# A helical minibinder against a lipocalin-like protein from Hoylesella

The binder covers a stretch of β-sheet and the surrounding loops on a lipocalin-like domain-containing protein from Hoylesella. The strands offer a mix of nonpolar and polar side chains, while the loops add aromatic rings and charged groups. The binder, 73 residues long, meets this surface mainly with its second and third helices. All structures and binding effects described here come from computation, not experiment.

Target sequence: MKRNIRLSVCYFIIGCMFVSCDLETERAGRVEGMWHLEQVDSLQTNGVCDLSDRRLFWSFERRLMSLSDADWQHLEYLLRFNDTGDSLFLSDPYESNREKGDIAISDAAVLAPYGIHSLNDHFKIELLSGQKMLLSNTRWRLRFRKF

Starting binder sequence: DEEKEKIKKLLKEYIANIPDTELADARENKQEIFQLAMDNADDEEIKELLKQYQKGRLRLIMKKQGEKEDEDQ

Folding the sequences together gives this model.
């Protein structure tokens, strides 16, 4: 009686733990939310651009990300993203325009204030926790704090 | 503090009315509301409302994009 009861409880507890763990091991959801872009480093020049006093944000929701500036110095842009666990791929940037609708971006220079320098950009995810994110590619390193 | 309560009320109204994407996206004061809320994000309720607003807006944009794709089919 005791042994059978303990085995049944173990199976139930293990089953619940496995289901919960499996759902939480998907890494794409960890980028969700608003991230304050605090710094962009140039790896070619060792230059540092401190953006902690700017209010530039990368925001992720499901398959869409946005670039926003709370001070209106730069336009809002929207992009598709793909988080593979080790890398973050950005593609298909467009301007979110309140009057004209979505306008595809053909010149990546407009994204540069947000730390993006290509219409199809790629970053290694060097660090991702609940409060900090660090992205890098061959030319740039970007530092974020969760909003 | 009366100003913060106005901002909270405004954000709650925008969150409740997000479904009308054309009206919400066409309103000229959308960036002003974002800036105003961000200026007051030291208030934890305003900060949470701003996060909810941004999340809801992105979800609605994706929904509208899906509807456009279906229409083009």
């Amino acid at each position: 009686m005791k042994r059978n009861i303990r085995l049944s409880v173990c199976y139930f507890i293990i089953g619940c733990m496995f289901v919960s763990c499996d759902l939480e091991t998907e890494r794409a959801g960890r980028v969700e939310g608003m991230w304050h872009l605090e710094q962009v480093d140039s790896l070619q020049t060792n230059g540092v651009c401190d953006l902690s006093d700017r209010r530039l944000f990368w925001s992720f929701e499901r398959r869409l990300m946005s670039l926003s500036d709370a001070d209106w110095q730069h336009l809002e842009y929207l992009l598709r993203f793909n988080d593979t666990g080790d890398s973050l791929f950005l593609s298909d940037p467009y301007e979110s325009n309140r009057e004209k609708g979505d306008i595809a971006i053909s010149d990546a220079a407009v994204l540069a204030p947000y730390g993006i320098h290509s219409l199809n950009d790629h970053f290694k995810i060097e660090l991702l926790s609940g409060q900090k994110m660090l992205l890098s590619n061959t030319r740039w390193r970007l530092r974020f704090r969760k909003f | 503090d009366e100003e913060k309560e106005k901002i909270k009320k405004l954000l709650k109204e925008y969150i409740a009315n997000i479904p009308d994407t054309e009206l919400a996206d066409a309103r000229e004061n959308k960036q002003e509301i974002f800036q105003l809320a961000m200026d007051n994000a030291d208030d934890e309720e305003i900060k949470e409302l701003l996060k909810q607003y941004q999340k809801g807006r992105l979800r609605l944009i994706m929904k509208k994009q899906g509807e456009k794709e279906d229409e083009d089919q």

Each candidate makes one or more replacements in the baseline, the best design up to that point, and is compared with it.

## Helix 2 beside the target's Trp72

One would expect the Q35P candidate to bind about as tightly as the baseline. The binder's Gln35 rests against the target's Ala70 and Trp72, whereas proline only grazes Ala70 and Arg55. A new salt bridge from binder Lys30 to target Glu76 may offset the loss. The baseline stays.

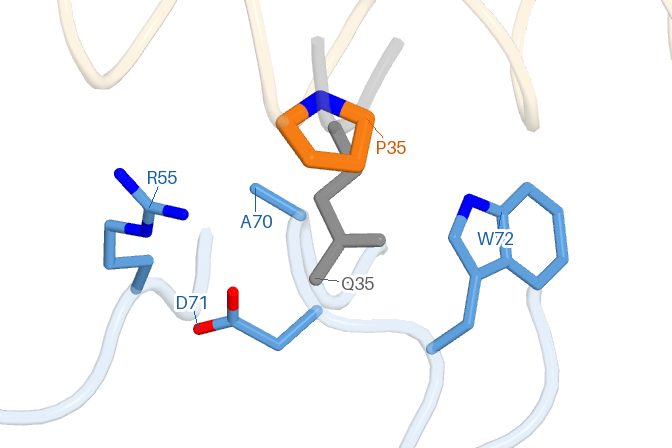
Q35P beside target Arg55, Ala70 and Trp72, with the old side chain gray, the new one orange and target residues blue. Each close-up shows one of several predicted models, with close polar atoms joined by dashes; the description keeps to bonds found in a majority of the models.

## Helix 3 across the sheet and the target's C-terminus

For K51Y, predicted affinity declines. The binder's Lys51 lies against target Phe147 and hydrogen-bonds to its backbone. Tyrosine gives up both contacts and settles on target Gly33, and some packing elsewhere is lost too. A flexible chain with a charged tip appears to suit this spot better than a ring.

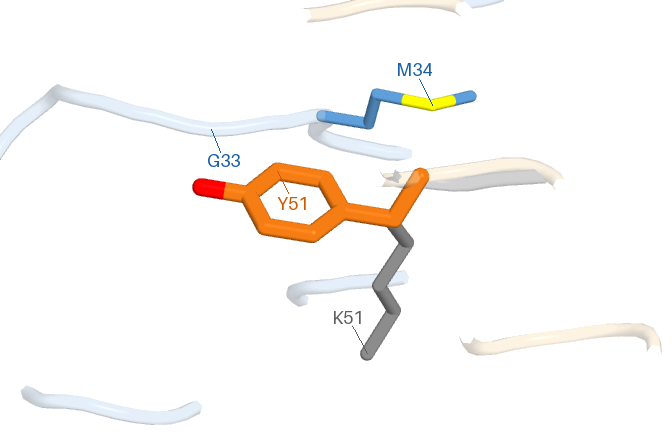
K51Y near target Gly33 and Met34, with the old binder overlaid on the new pose.

With Q54L, modelled binding goes down. Leucine keeps the contact that binder Gln54 makes with target Met34 but cannot reproduce its hydrogen bond to target Ser66. This part of the sheet seems to prefer a polar partner.

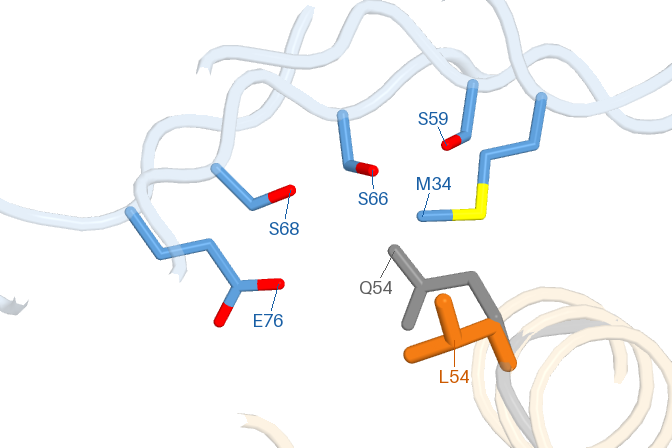
Q54L with target Met34, Ser59, Ser66, Ser68 and Glu76.

L58H likely places the binder below the baseline. Like binder Leu58, histidine sits on the target's Glu61, Leu64 and Ser66, and it even adds a hydrogen bond to Ser66. The cost of burying a polar ring next to Leu64 may outweigh that bond.

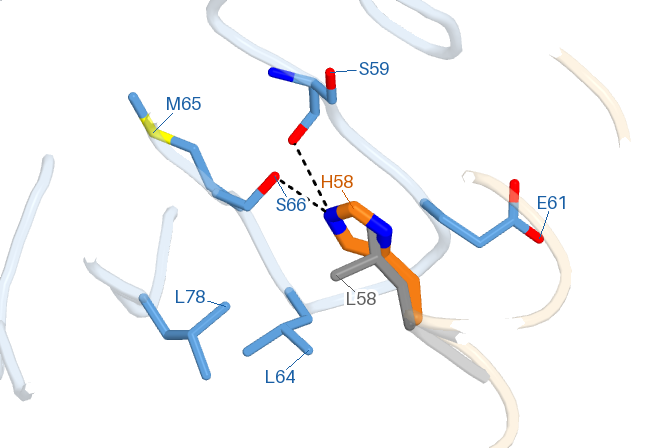
L58H among target Ser59, Glu61, Leu64 and Ser66.

With K47D, the binder's predicted hold loosens sharply. Binder Lys47 leans on target Phe147, but with aspartate no reliable bound arrangement emerges. Phe147 ends the modelled chain, so a short acidic side chain might both lose the packing and repel the terminal carboxylate.

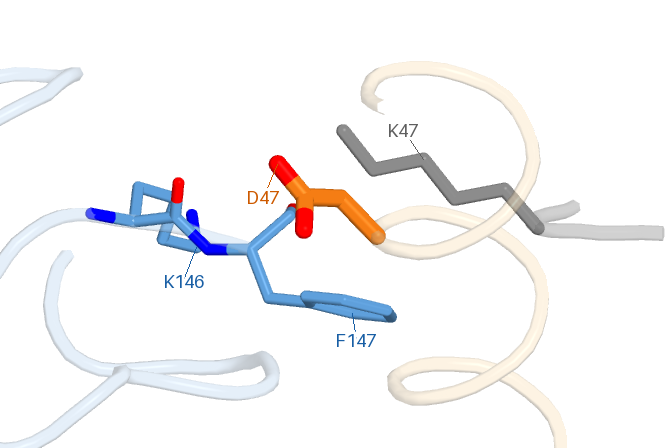
K47D near target Lys146 and Phe147, with the variant overlaid on the earlier design's pose.

K47R is expected to bind about as tightly as the baseline. Arginine lies on target Phe147 as lysine does, which suggests that either long, positive side chain serves. Lysine is retained.

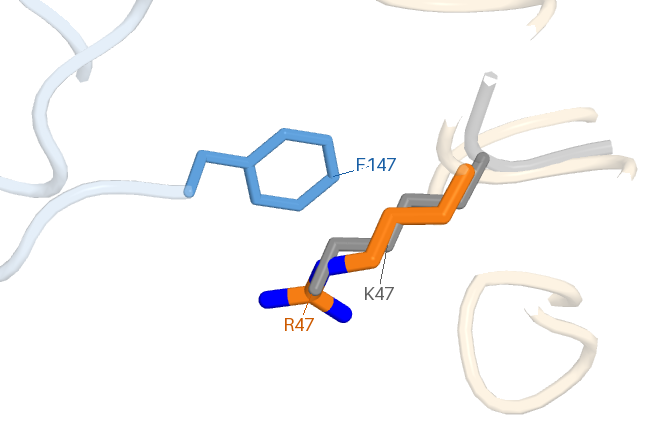
K47R against target Phe147.

## The target's charged loops

For D25E+K55P, computed affinity falls steeply. Binder residue 25 only brushes target Arg98 in either form, and proline still touches target Glu61 as binder Lys55 does. However, binder Lys51 loses its hydrogen bond to target Phe147. Proline lacks a backbone NH and could distort helix 3, though neither replacement is tested alone.

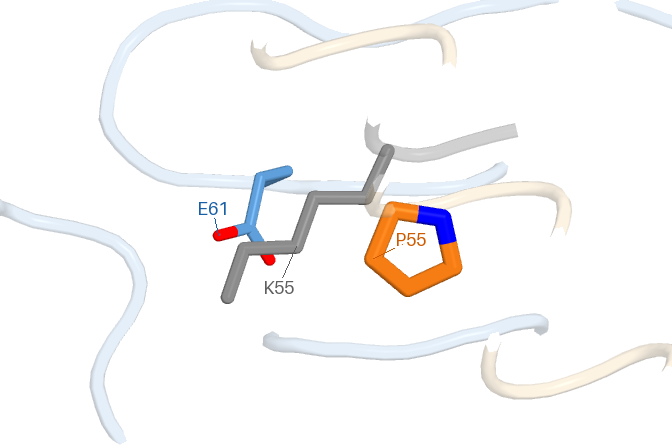
K55P beside target Glu61.

With R27L+R59S, predicted binding drops a long way, and the complex has no dependable geometry. In the baseline, binder Arg27 has only a glancing contact with target Arg98, while binder Arg59 forms a salt bridge with target Glu61 and lies near the like-charged Arg62. Two positive charges disappear together, so the loss cannot be assigned to either.

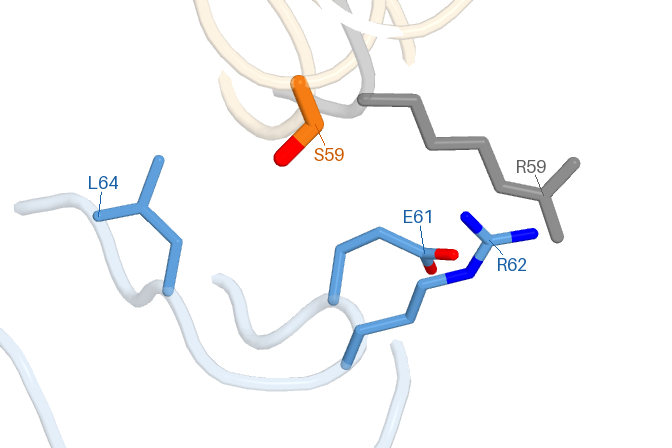
R59S near target Glu61, Arg62 and Leu64, with the variant overlaid on the earlier design's pose.

M62L likely ranks alongside the baseline. Binder Met62 covers the target from Glu61 through Leu64, and leucine keeps all of this except Glu61. Binder Gln65 also loses its hydrogen bond to target Tyr94, at no evident cost. Methionine stays.

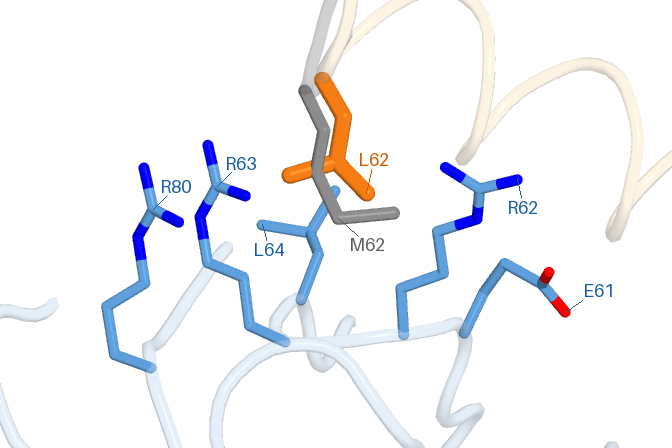
M62L with target Glu61, Arg62, Arg63 and Leu64.

## Where the helices meet the strands and loops

With K30H, the modelled hold on the target tightens. Binder Lys30 has no lasting partner, whereas histidine hydrogen-bonds to target Ser68 and rests on Glu76. Nearby, binder Arg27 gains a hydrogen bond to target Ser96, and binder Gln31 gains one to the backbone of target Asp69. The compact ring plausibly helps seat helix 2. K30H is carried forward as the new baseline.

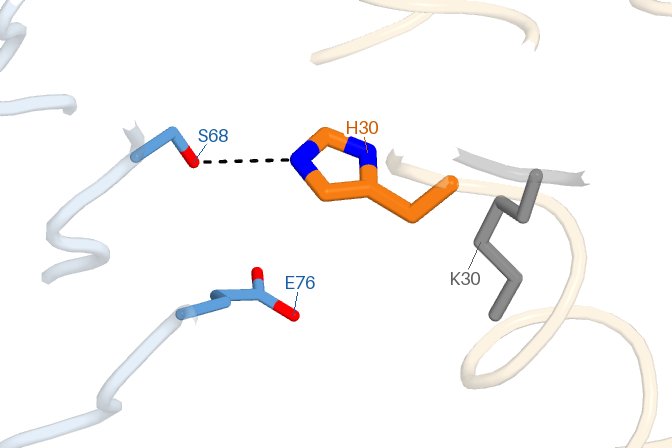
K30H with target Ser68 and Glu76.

One would expect R59E to bind about as tightly as this baseline. The charge reversal turns the salt bridge to target Glu61 into a like-charge pairing, but it removes the repulsion from target Arg62, and binder Lys55 takes over the bridge. Arg59 therefore looks replaceable, although it is retained.

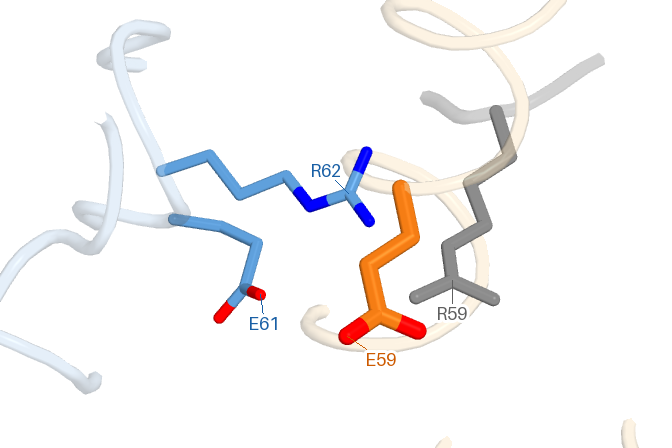
R59E beside target Glu61 and Arg62.

For F34Y, predicted affinity holds steady. Binder Phe34 lies on the target's Met34, Phe57, Ser68, Asp69 and Ala70. Tyrosine loses Phe57 and Asp69 but hydrogen-bonds to Ser68, while binder His30 leaves Ser68 and Glu76 for target Trp72. The hydroxyl appears to trade one bond for another, and phenylalanine stays.

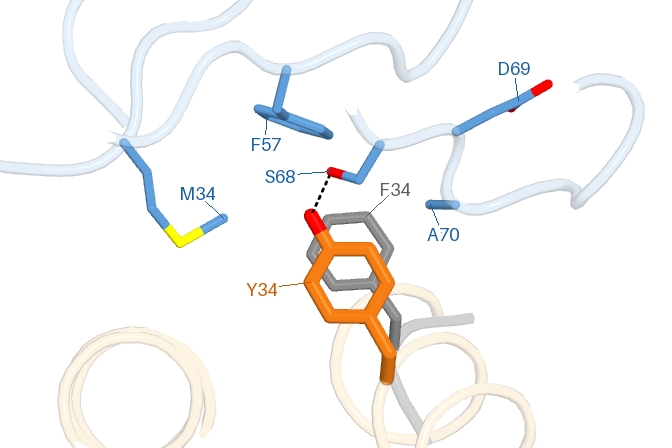
F34Y over target Met34, Phe57, Ser68, Asp69 and Ala70.

With E32K+Q65G, computed binding stays about where it is. Binder Glu32 touches target Trp72, and binder Gln65 hydrogen-bonds to target Arg80 and Tyr94; neither replacement keeps a steady partner. Binder Arg27 also shifts from target Ser96 and Asp102 to Glu95. These peripheral contacts seem expendable or easily compensated, and the baseline is unchanged.

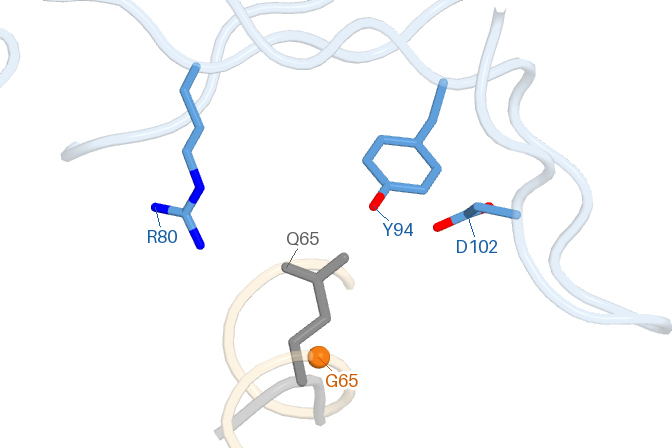
Q65G near target Arg80, Tyr94 and Asp102.

R27E+Q35P likely lifts the binder above the baseline. Binder Arg27 engages the target's Ser96, Gly101 and Asp102, whereas glutamate lies against Arg98 and hydrogen-bonds to its backbone. Proline drops Gln35's contacts with target Ala70 but stays on Trp72. Binder Phe34 and His30 now join it there, with His30 leaving Ser68 and Glu76.

An acid beside the target's Arg98 and closer packing around Trp72 could both contribute. Q35P alone is neutral in the starting design, but R27E is never tested alone, so the credit belongs to the pair. Both replacements enter the baseline.

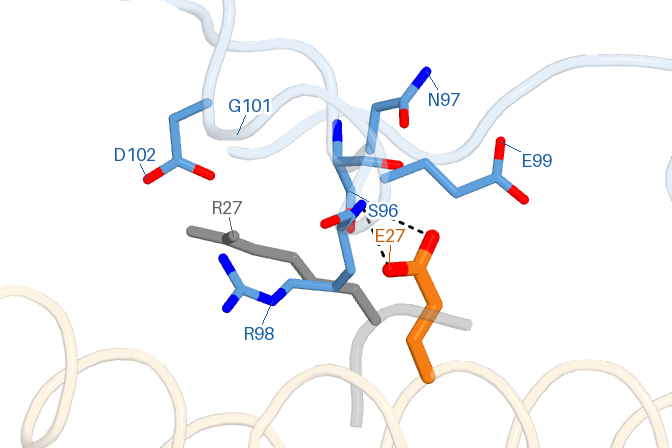
R27E beside the target loop containing Ser96, Arg98, Gly101 and Asp102.

With E32R, the predicted hold is essentially unchanged. In this baseline, neither glutamate nor arginine at binder position 32 keeps in touch with the target, which probably explains why the charge matters little. A backbone hydrogen bond between binder Gln31 and target Trp72 lapses without apparent penalty. Glutamate stays.

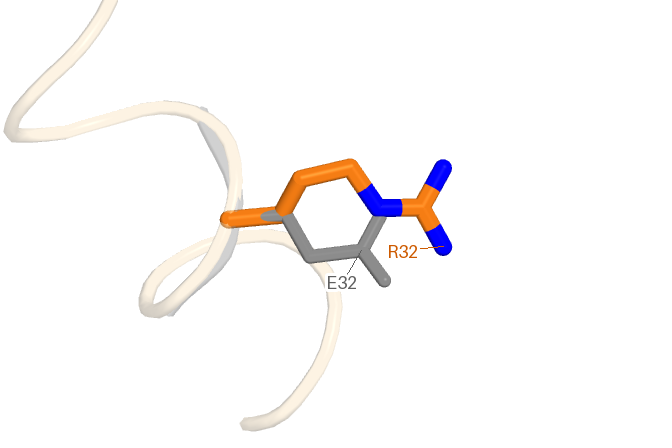
E32R, with no target residue close enough to be drawn.

## Helix 3 at the target's Leu64 and Phe147

Made in the current baseline, M62L is again expected to bind about equally well. Leucine exchanges target Glu61 for Arg63 and keeps Arg62 and Leu64. Either nonpolar side chain seems able to cover this turn, and methionine remains.

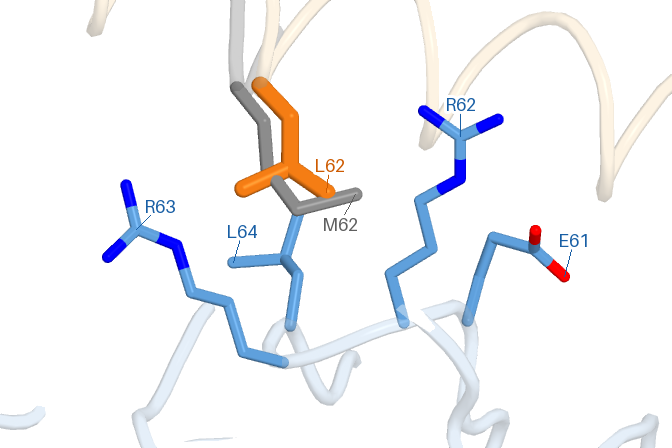
M62L against target Glu61, Arg62, Arg63 and Leu64.

For K51Y in this baseline, predicted affinity declines once more. Tyrosine now reaches the target's Gly33, Met34 and Phe147, but the hydrogen bond to the Phe147 backbone is still missing, and binder Gln54 slips off target Met34. Broader packing apparently cannot replace lysine's polar contact.

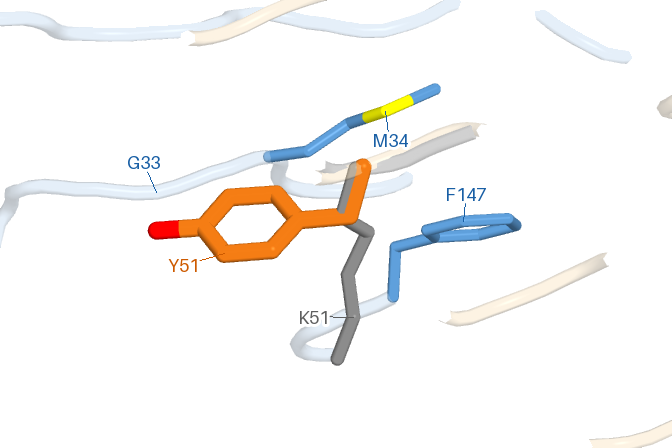
K51Y with target Gly33, Met34 and Phe147.

With I61W, modelled binding goes down. Tryptophan keeps binder Ile61's contacts with target Leu64 and Leu78 and extends to Asp102. Binder Gln54 meanwhile moves from target Met34 toward Ser59 and Ser66. The added contacts do not explain the decline, though the bulky ring may nudge helix 3 out of place.

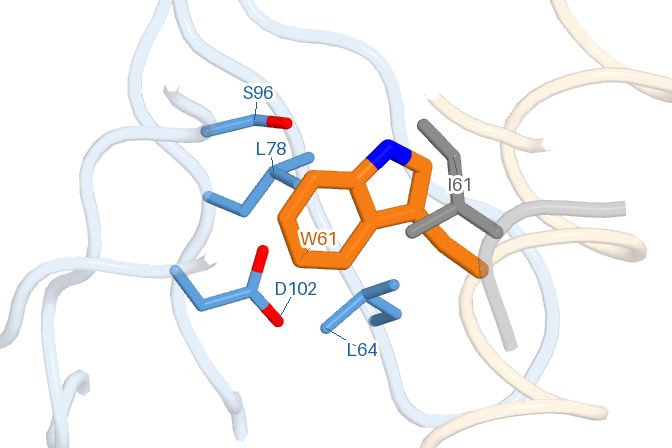
I61W with target Leu64, Leu78, Ser96 and Asp102.

## The interface as a whole

The best design carries R27E+K30H+Q35P. It is predicted to bind far better than the starting binder, and its interface is modelled with confidence.

Final binder sequence: DEEKEKIKKLLKEYIANIPDTELADAEENHQEIFPLAMDNADDEEIKELLKQYQKGRLRLIMKKQGEKEDEDQ

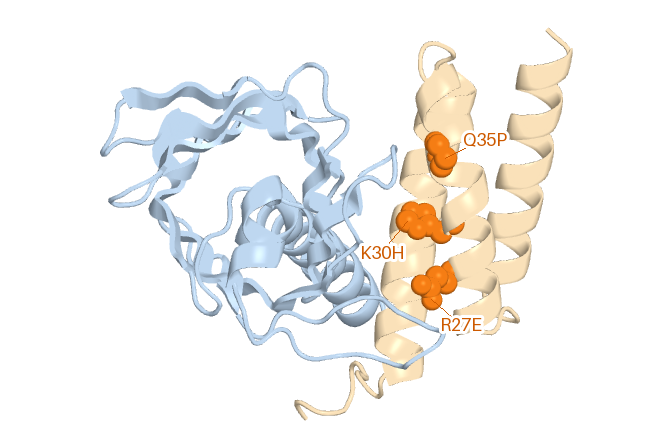
The final complex, with the target pale blue, the binder pale orange and side chains that differ from the start as orange spheres.

On helix 2, the predictions favor histidine at binder position 30 and, as a pair, Glu27 against the target's Arg98 and Pro35 on its Trp72. Either aromatic tried at position 34 fits the surface around target Ser68 and Ala70. Binder Met38 on target Phe57 and Phe147, and the salt bridge from binder Asp39 to target Arg55, also belong to the interface but are untested.

On helix 3, they favor long, positive side chains around the target's Phe147: lysine or arginine at binder position 47 and lysine at 51. Polar Gln54 suits the sheet, while moderately sized nonpolar residues suit the patch around target Leu64: Leu58, Ile61 and methionine or leucine at 62. Binder positions 32, 59 and 65 appear tolerant.

The predictions argue against aspartate at 47, tyrosine at 51, leucine at 54, histidine at 58 and tryptophan at 61, and against the pairs D25E+K55P and R27L+R59S. On this surface, an extra contact or hydrogen bond does not by itself improve predicted binding.